The target is DNA damage-inducible protein I.

Target sequence: MRIEVTIAKTSPLPAGAIDALAGELSRRIQYAFPDNESHVSVRYASANNLSVIGATKEDKQRISEILQETWESADDWFVSE

Starting binder sequence: DNNSSFRISFREIEEIMEEVMREAEEEGLSEEEAEEIFRRRVMERLMKRASPSELPLISIIVALAVLFFLLKMKEEEEEN

Computed backbone of the complex, before any changes:
């Protein structure tokens, strides 16, 4: 399973956020799909995009839930002080 | 201290998403147009609650919400 995320360069994130987001999504994805080898990448590009490769419809639903859990807990995993 | 908690519930984001998806279908908006409207509404909702020190966190939340929106839009395309 591969999850490729791009963040639009016109709406850049704070310093360190790209790496932090990649780490947190990787951790949550590995927890949710422990039987699968998974890879998460996050980078800047010309547009926002999310590509989920090698995933079933049920996997994509779980990934959408992971995204919501990630933003709801953002003050836990991304601490800017 | 988490008392400045800048929380937006999934319910609030879902409501914005449903509203924008409905508008996109009714008005024939492109995916790009719908995404921008969604991003702007989420940003506006969060900015009403924010202090300036919370802007970095808002940026991350909006980015995640946009990714959630894009995933849901792609699911609708797969149903065609």
């Amino acid at each position: 399973m591969r999850i490729e995320v791009t963040i639009a360069k016109t709406s850049p994130l704070p310093a360190g956020a790209i790496d932090a987001l990649a780490g947190e999504l990787s951790r949550r994805i590995q927890y949710a799909f422990p039987d699968n080898e998974s890879h998460v990448s996050v980078r800047y590009a010309s547009a926002n995009n999310l590509s989920v490769i090698g995933a079933t419809k049920e996997d994509k639903q779980r990934i959408s839930e992971i995204l919501q859990e990630t933003w709801e807990s953002a003050d836990d995993w991304f601490v800017s002080e | 201290d988490n008392n400045s908690s800048f929380r937006i519930s999934f319910r609030e984001i879902e409501e914005i998403m449903e509203e924008v998806m409905r508008e996109a279908e009714e008005e024939g908006l492109s995916e790009e147009e719908a995404e921008e409207i969604f991003r702007r509404r989420v940003m506006e909702r969060l900015m009403k609650r924010a202090s300036p020190s919370e802007l970095p966190l808002i940026s991350i939340i909006v980015a995640l919400a946009v990714l959630f929106f894009l995933l849901k839009m792609k699911e609708e395309e797969e149903e065609n």

Every structure and outcome described here comes from computation, and none has been measured in an experiment.

## Mutant 1

What do F68Y and K74D, both in the binder's third helix, do to the starting design?

Result: The pair is predicted to be harmless, and the starting design remains the current lead. Y68 keeps the phenylalanine's contacts with target S64, L67 and W71 and adds target Q68. D74 loses the lysine's hydrogen bonds to target N49 and the L50 backbone. Either both changes matter little, or they offset each other.

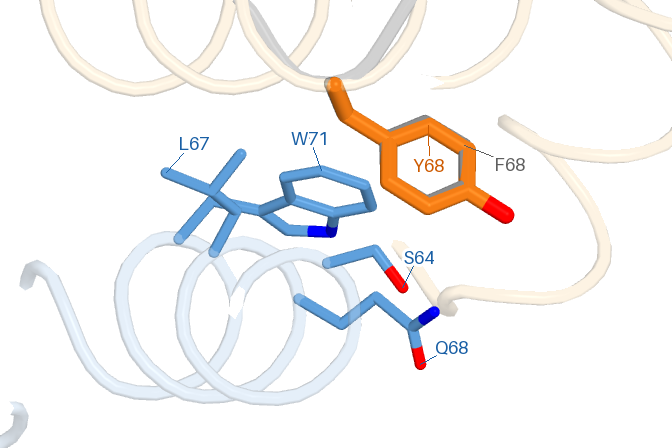
F68Y beside target S64, L67, Q68 and W71, with the old side chain gray, the new one orange and target residues blue. In every panel, a dashed line is a polar contact in that particular model; the text follows the consensus of the predictions, so the two can differ.

## Mutant 2

What happens when L67E and L71Q put polar side chains into the third helix?

Result: Together they are predicted to impair binding severely and are dropped. In the current lead, binder L67 rests against target V5 and L50, and binder L71 against target L50, I63 and S64. The mutant has no reliable docked structure. Burying polar groups on this greasy surface is probably costly, though neither edit is tested alone.

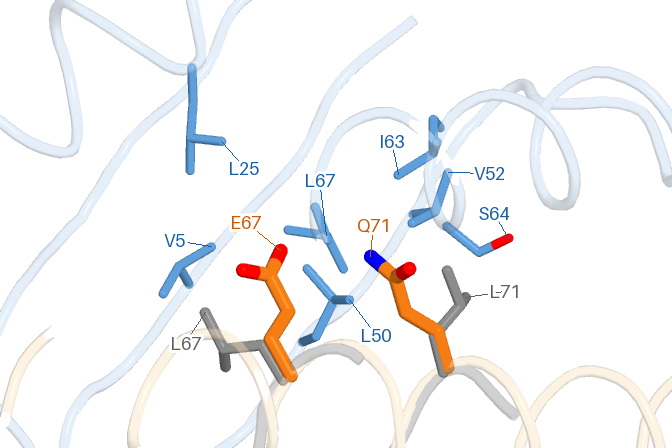
L67E and L71Q overlaid on the earlier design's pose, near target V5, L50, I63 and S64.

## Mutant 3

How do the aromatic replacements L64Y and L67W fare in the same helix?

Result: They are predicted to be very harmful, so the current lead stands. Binder L64 normally nestles against target L21, T70 and W71, while binder L67 covers target V5 and L50. The mutant cannot be placed with confidence, perhaps because one or both rings are too bulky for spaces that suit leucine.

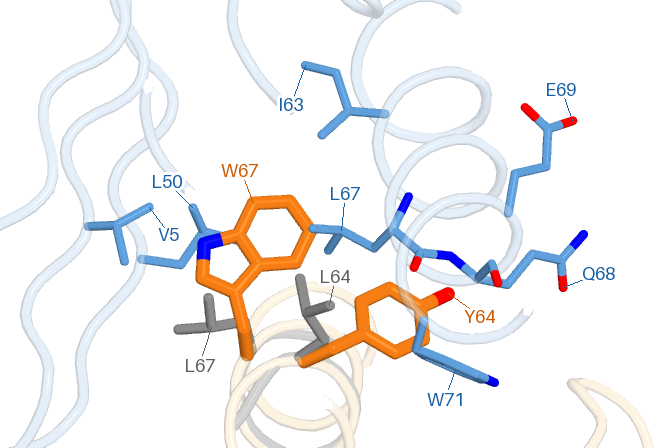
L64Y and L67W overlaid on the earlier design's pose, near target V5, L50, L67 and W71.

## Mutant 4

What comes of S59L and K74P in the third helix?

Result: Binding is predicted to stay about the same, and neither edit is kept. Binder S59 only grazes target L13 and P14, whereas L59 leans on P14, and binder A63 now meets target L13. Proline gives up the hydrogen bonds of binder K74, a second hint that they are dispensable.

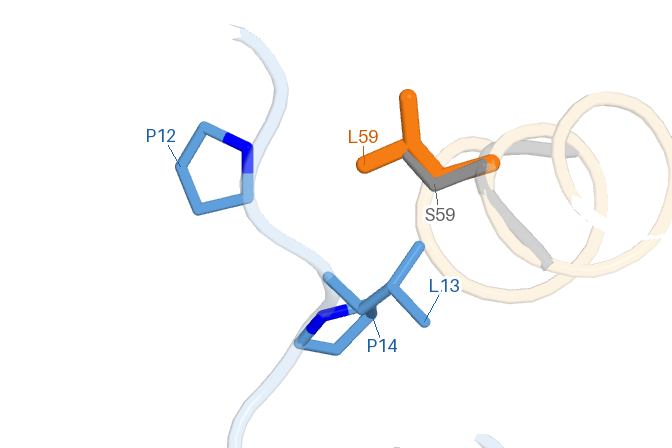
S59L beside target P12, L13 and P14.

## Mutant 5

What is the effect of I8L, in the loop before the first helix, with E78A, near the end of the third?

Result: This mutant is predicted to be harmless but does not displace the current lead. Binder I8 only brushes target W71 and E72, and L8 only brushes E72. A78 loses the salt bridge to target K60, which may be worth little at the edge of the interface, where water competes for charges.

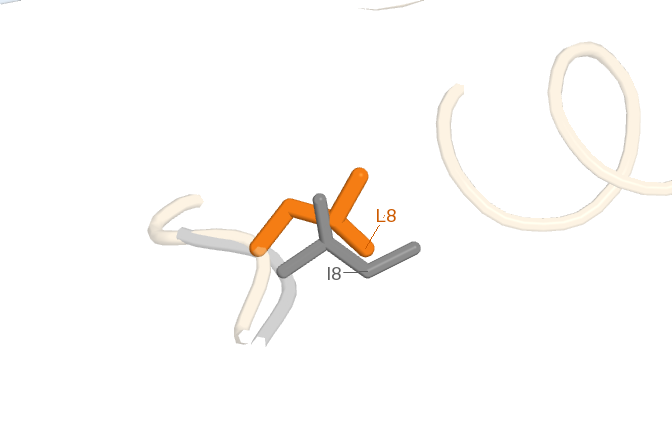
I8L, with no target residue close enough to draw.

## Mutant 6

What does S53K do in the third helix?

Result: The predicted effect is neutral, and the edit is set aside. Neither serine nor lysine makes lasting contact with the target here. Small gains elsewhere, such as binder I61 against target A74, bring no clear benefit.

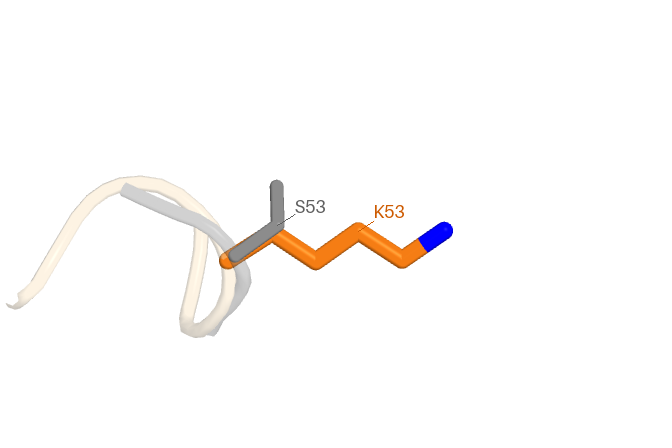
S53K, with no target residue close enough to draw.

## Mutant 7

How does the third helix respond to I61Q and L64I?

Result: The pair is predicted to boost binding, and this mutant becomes the current lead. Binder Q61 lies against target W71, as the isoleucine did. I64 keeps the leucine's contacts with target L21, T70 and W71 and also reaches target L67 and W77. Binder R7 and I8 gain hydrogen bonds involving the backbone, to target E72 and W71 respectively, while binder A65 leaves W71. Isoleucine's branching may fit this hydrophobic pocket better, but the credit belongs to the pair.

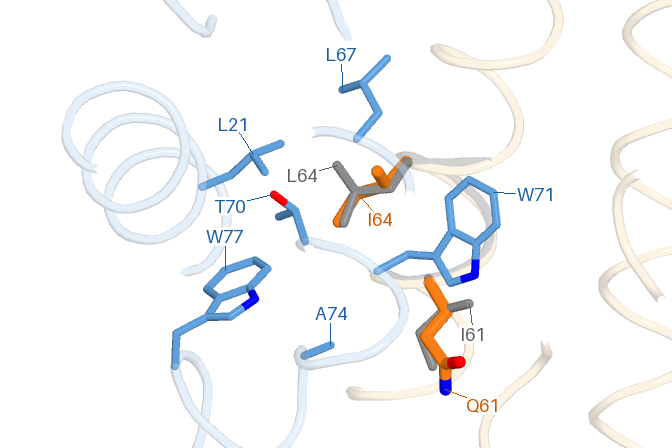
I61Q and L64I among target L21, L67, T70, W71, A74 and W77.

## Mutant 8

What follows from F10I in the first helix and L70Q in the third?

Result: A steep loss of binding is predicted, and both edits are discarded. In the current lead, binder F10 lies on target Q68 and W71 and makes a backbone hydrogen bond to target E72, while binder L70 sits against target N48 and N49. No dependable pose emerges for the mutant. Losing either the ring or the leucine's nonpolar surface could be responsible.

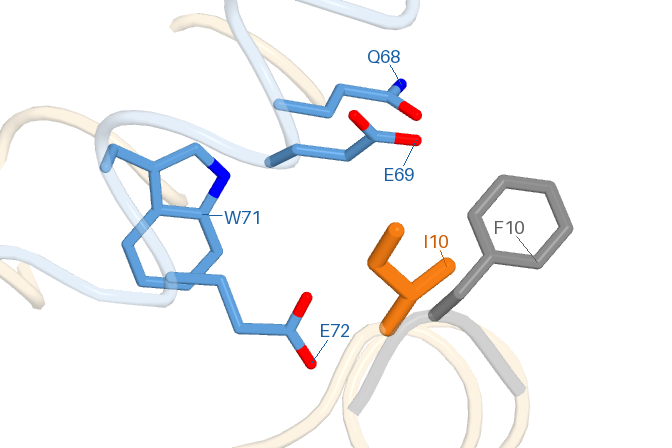
F10I beside target Q68, E69, W71 and E72.

## Mutant 9

What do A63K and E75L bring to the third helix?

Result: They are predicted to improve binding, and both enter the current lead. Binder A63 touches only target L13, but the longer K63 also reaches target I7 and S11. Where E75 skims target K60 and Q61, L75 settles against them, plausibly along their carbon chains. Binder Q61 gains hydrogen bonding to target W71, while binder R7, I8 and F10 lose hydrogen bonds. Added packing at either edited site could explain the gain.

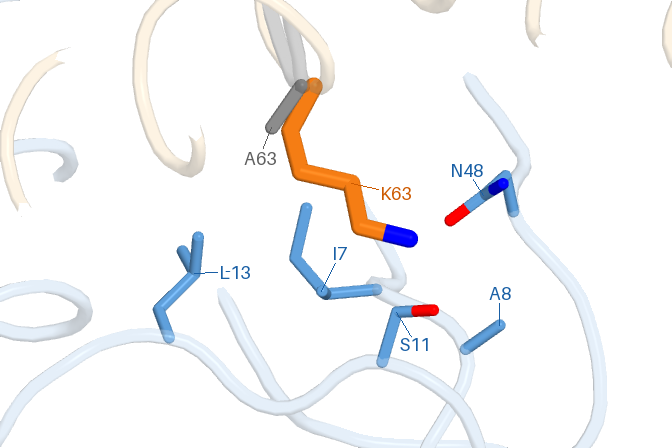
A63K beside target I7, A8, S11, L13 and N48.

## Mutant 10

What if the new lysine is exchanged through K63Q?

Result: The edit is predicted to be helpful and joins the current lead. Binder Q63 keeps the contacts with target I7 and L13 but no longer reaches target S11, so extra contact is not the explanation. Glutamine may offer useful length without placing a charge beside hydrophobic residues.

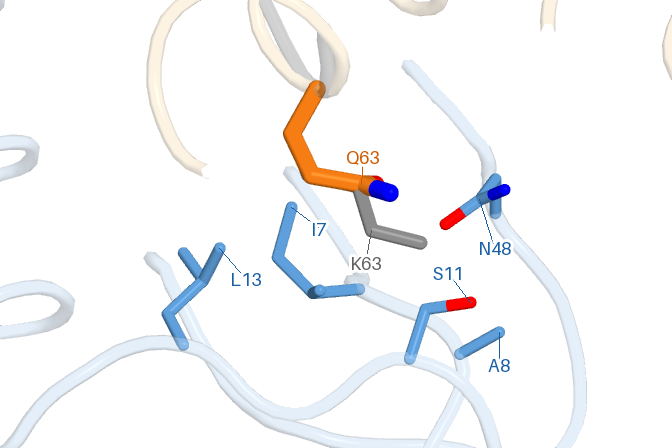
K63Q beside target I7, A8, S11, L13 and N48.

## Mutant 11

How do R7K in the opening loop and F10K in the first helix fare together?

Result: They are predicted to diminish binding sharply, and neither is kept. Binder R7 forms a salt bridge with target D75, which K7 trades for a hydrogen bond to the target E72 backbone. Binder F10 covers target Q68, W71 and E72, but K10 retains only Q68. Binder I8 and Q61 also stop packing against W71, suggesting that the cluster around this tryptophan loosens.

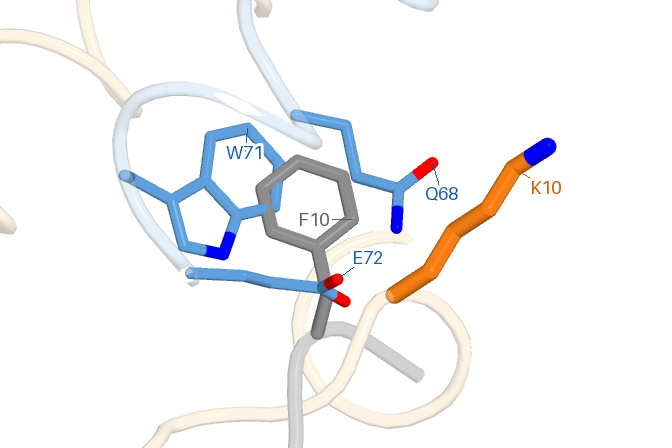
F10K beside target Q68, W71 and E72.

## Mutant 12

What does I13V do in the first helix?

Result: It is predicted to be harmful, so isoleucine stays. V13 still touches target W71, but binder I8 loses its packing there and binder Q61 its hydrogen bonding, despite new backbone hydrogen bonds from binder I8 and F10. The shorter side chain may support the fit around W71 less well.

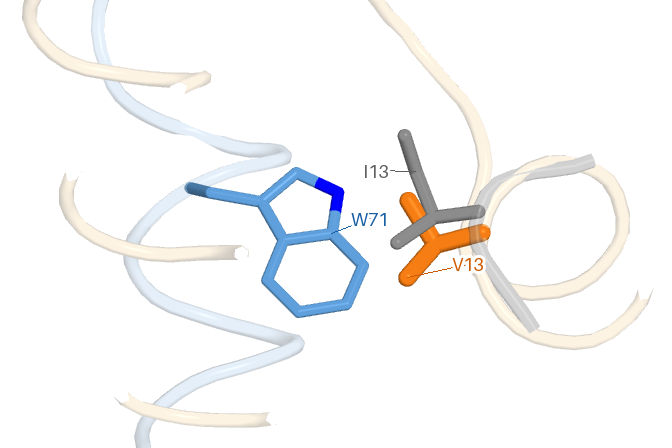
I13V beside target W71.

## Mutant 13

What does R7K do on its own?

Result: Alone, it is predicted to be harmless, and the current lead keeps arginine. K7 loses the salt bridge and scarcely reaches target D75, while binder Q63 gains a hydrogen bond to target N48. The bridge appears optional, which points to F10K as the main problem in mutant 11.

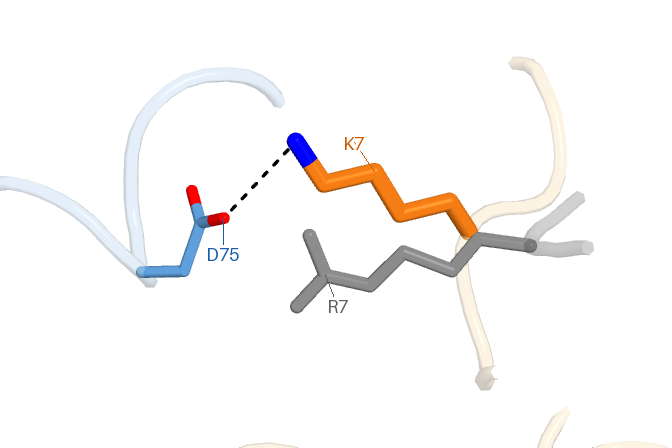
R7K beside target D75.

## Mutant 14

What happens with I64L and L67K in the third helix?

Result: The combination is predicted to be highly harmful and is rejected. No convincing pose remains to replace binder I64's fit in its pocket or binder L67's contact with target V5 and L50. Leucine at 64 docks in the starting design, so a charge at 67 is the likelier cause, although it is not tested alone.

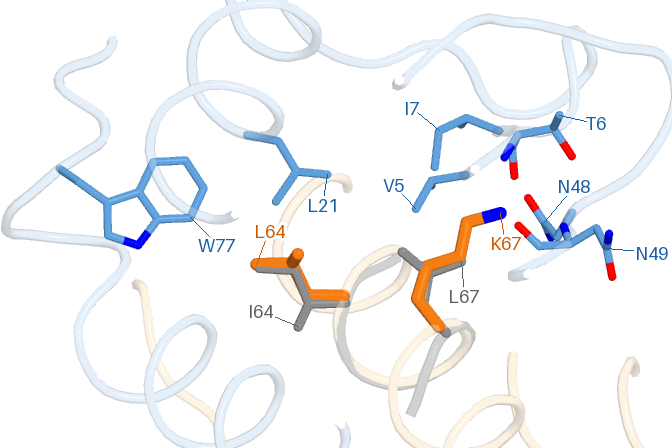
I64L and L67K overlaid on the earlier design's pose, near target V5, I7, L21 and W77.

## Mutant 15

How does F68Y fare by itself in the current lead?

Result: This time it is predicted to impair binding greatly, and phenylalanine stays. Both rings touch target S64 and L67. Elsewhere, binder F10 swaps packing on target E72 for a backbone hydrogen bond, and binder Q61 loses a backbone hydrogen bond to target W71. These shifts do not readily explain so large a drop. Given mutant 1, tolerance for the hydroxyl seems to depend on the rest of the binder.

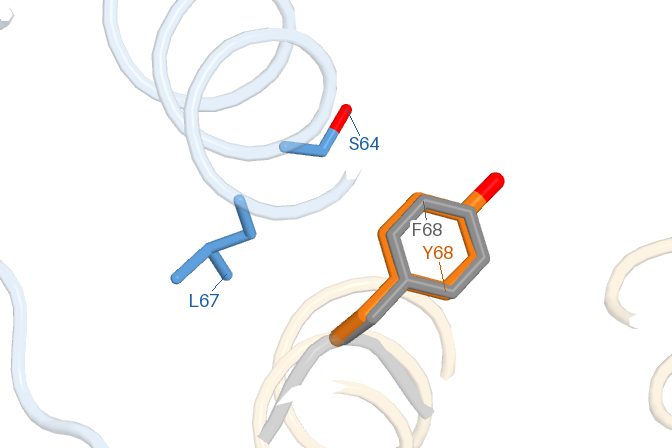
F68Y beside target S64 and L67.

## Mutant 16

What comes of pairing R7K with P56A, early in the third helix?

Result: The pair is predicted to diminish binding and is not carried forward. Here K7 keeps the salt bridge to target D75, and A56 touches target P14 as the proline does, but binder I8 and F10 lose packing on target W71 and E72 respectively. Since R7K alone is neutral, P56A is the likelier cause. Proline's rigid ring may help position the helix.

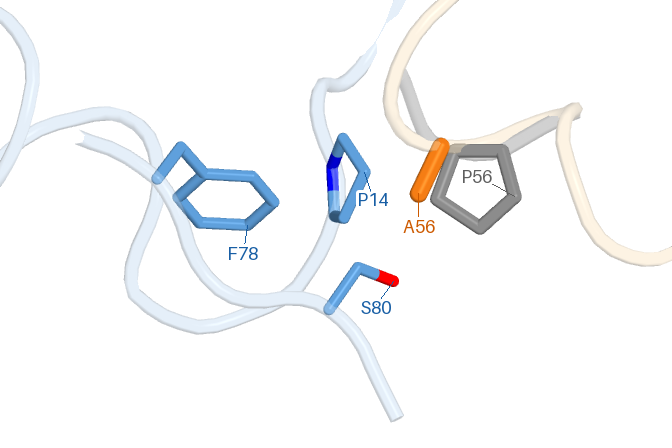
P56A beside target P14, F78 and S80.

## Mutant 17

What is the effect of E77A, near the end of the third helix?

Result: No real change in binding is predicted, and the current lead is retained. Neither glutamate nor alanine holds a contact with the target, so this charge probably contributes little.

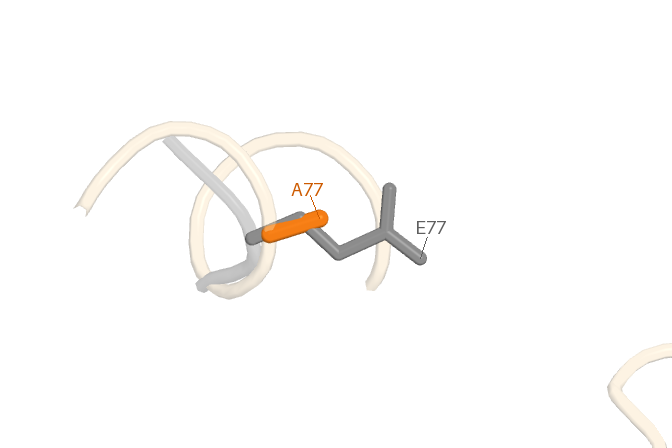
E77A, with no target residue close enough to draw.

## Mutant 18

What does F10K do on its own?

Result: This single edit is predicted to be very harmful and is dropped. K10 touches target Q68 and makes a backbone hydrogen bond to target E72, but loses the ring's packing on W71 and E72. Binder I8 also slips off W71, and new contacts there from binder A65 and F68 do not compensate. A flexible, charged chain seems a poor substitute for an aromatic ring beside this tryptophan.

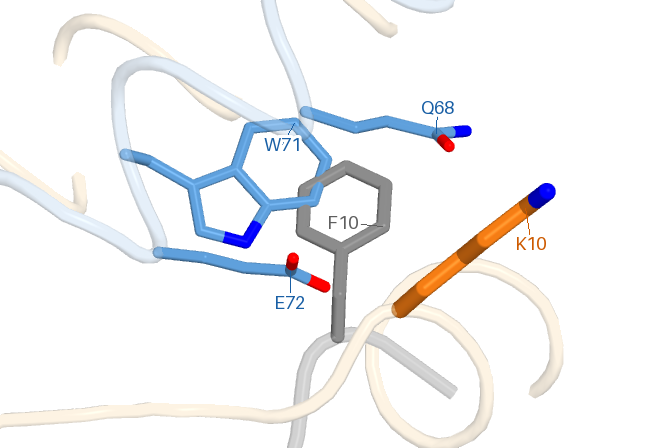
F10K beside target Q68, W71 and E72.

## What the target wants

The best design is mutant 10, which carries I61Q, A63Q, L64I and E75L. It has a confidently modelled interface and is predicted to bind far better than the starting design.

Final binder sequence: DNNSSFRISFREIEEIMEEVMREAEEEGLSEEEAEEIFRRRVMERLMKRASPSELPLISIQVQIAVLFFLLKMKLEEEEN

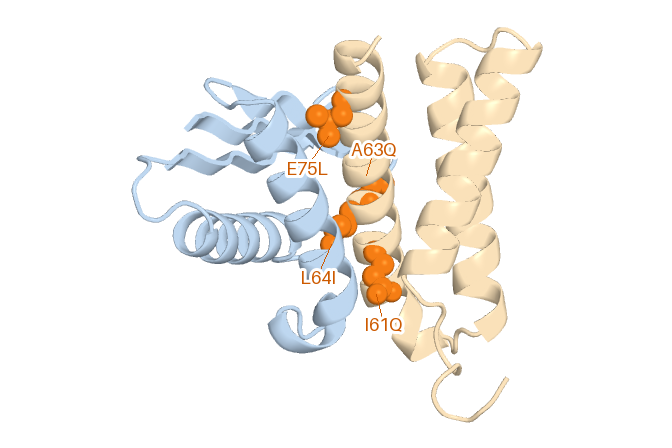
The final complex, with the target pale blue, the binder pale orange and side chains that differ from the start as orange spheres.

The predictions favor a hydrophobic face on the binder's third helix. That means medium-sized aliphatic side chains: I64 in the pocket by target L21, W71 and W77, L67 on target V5 and L50, and L71 on target L50 and I63. Binder L57, I60 and L70 extend this face, though none is edited alone.

Target W71 is the other focus, surrounded by binder I8, F10, I13 and Q61. The models prefer phenylalanine at 10 and isoleucine over valine at 13. Toward the edges they favor uncharged Q63 against target I7 and L13, and probably P56 against target P14. Binder Q61, I64 and L75 each arrive in a favorable pair of edits, so their separate worth is unknown.

Binder positions 53 and 77 appear tolerant, and the polar contacts of R7, K74 and E78 seem optional. The predictions argue against lysine at 10 and, in the final design, tyrosine at 68. On the evidence of paired edits, they also disfavor charged, polar or bulky aromatic replacements in the core formed by binder positions 64, 67 and 71.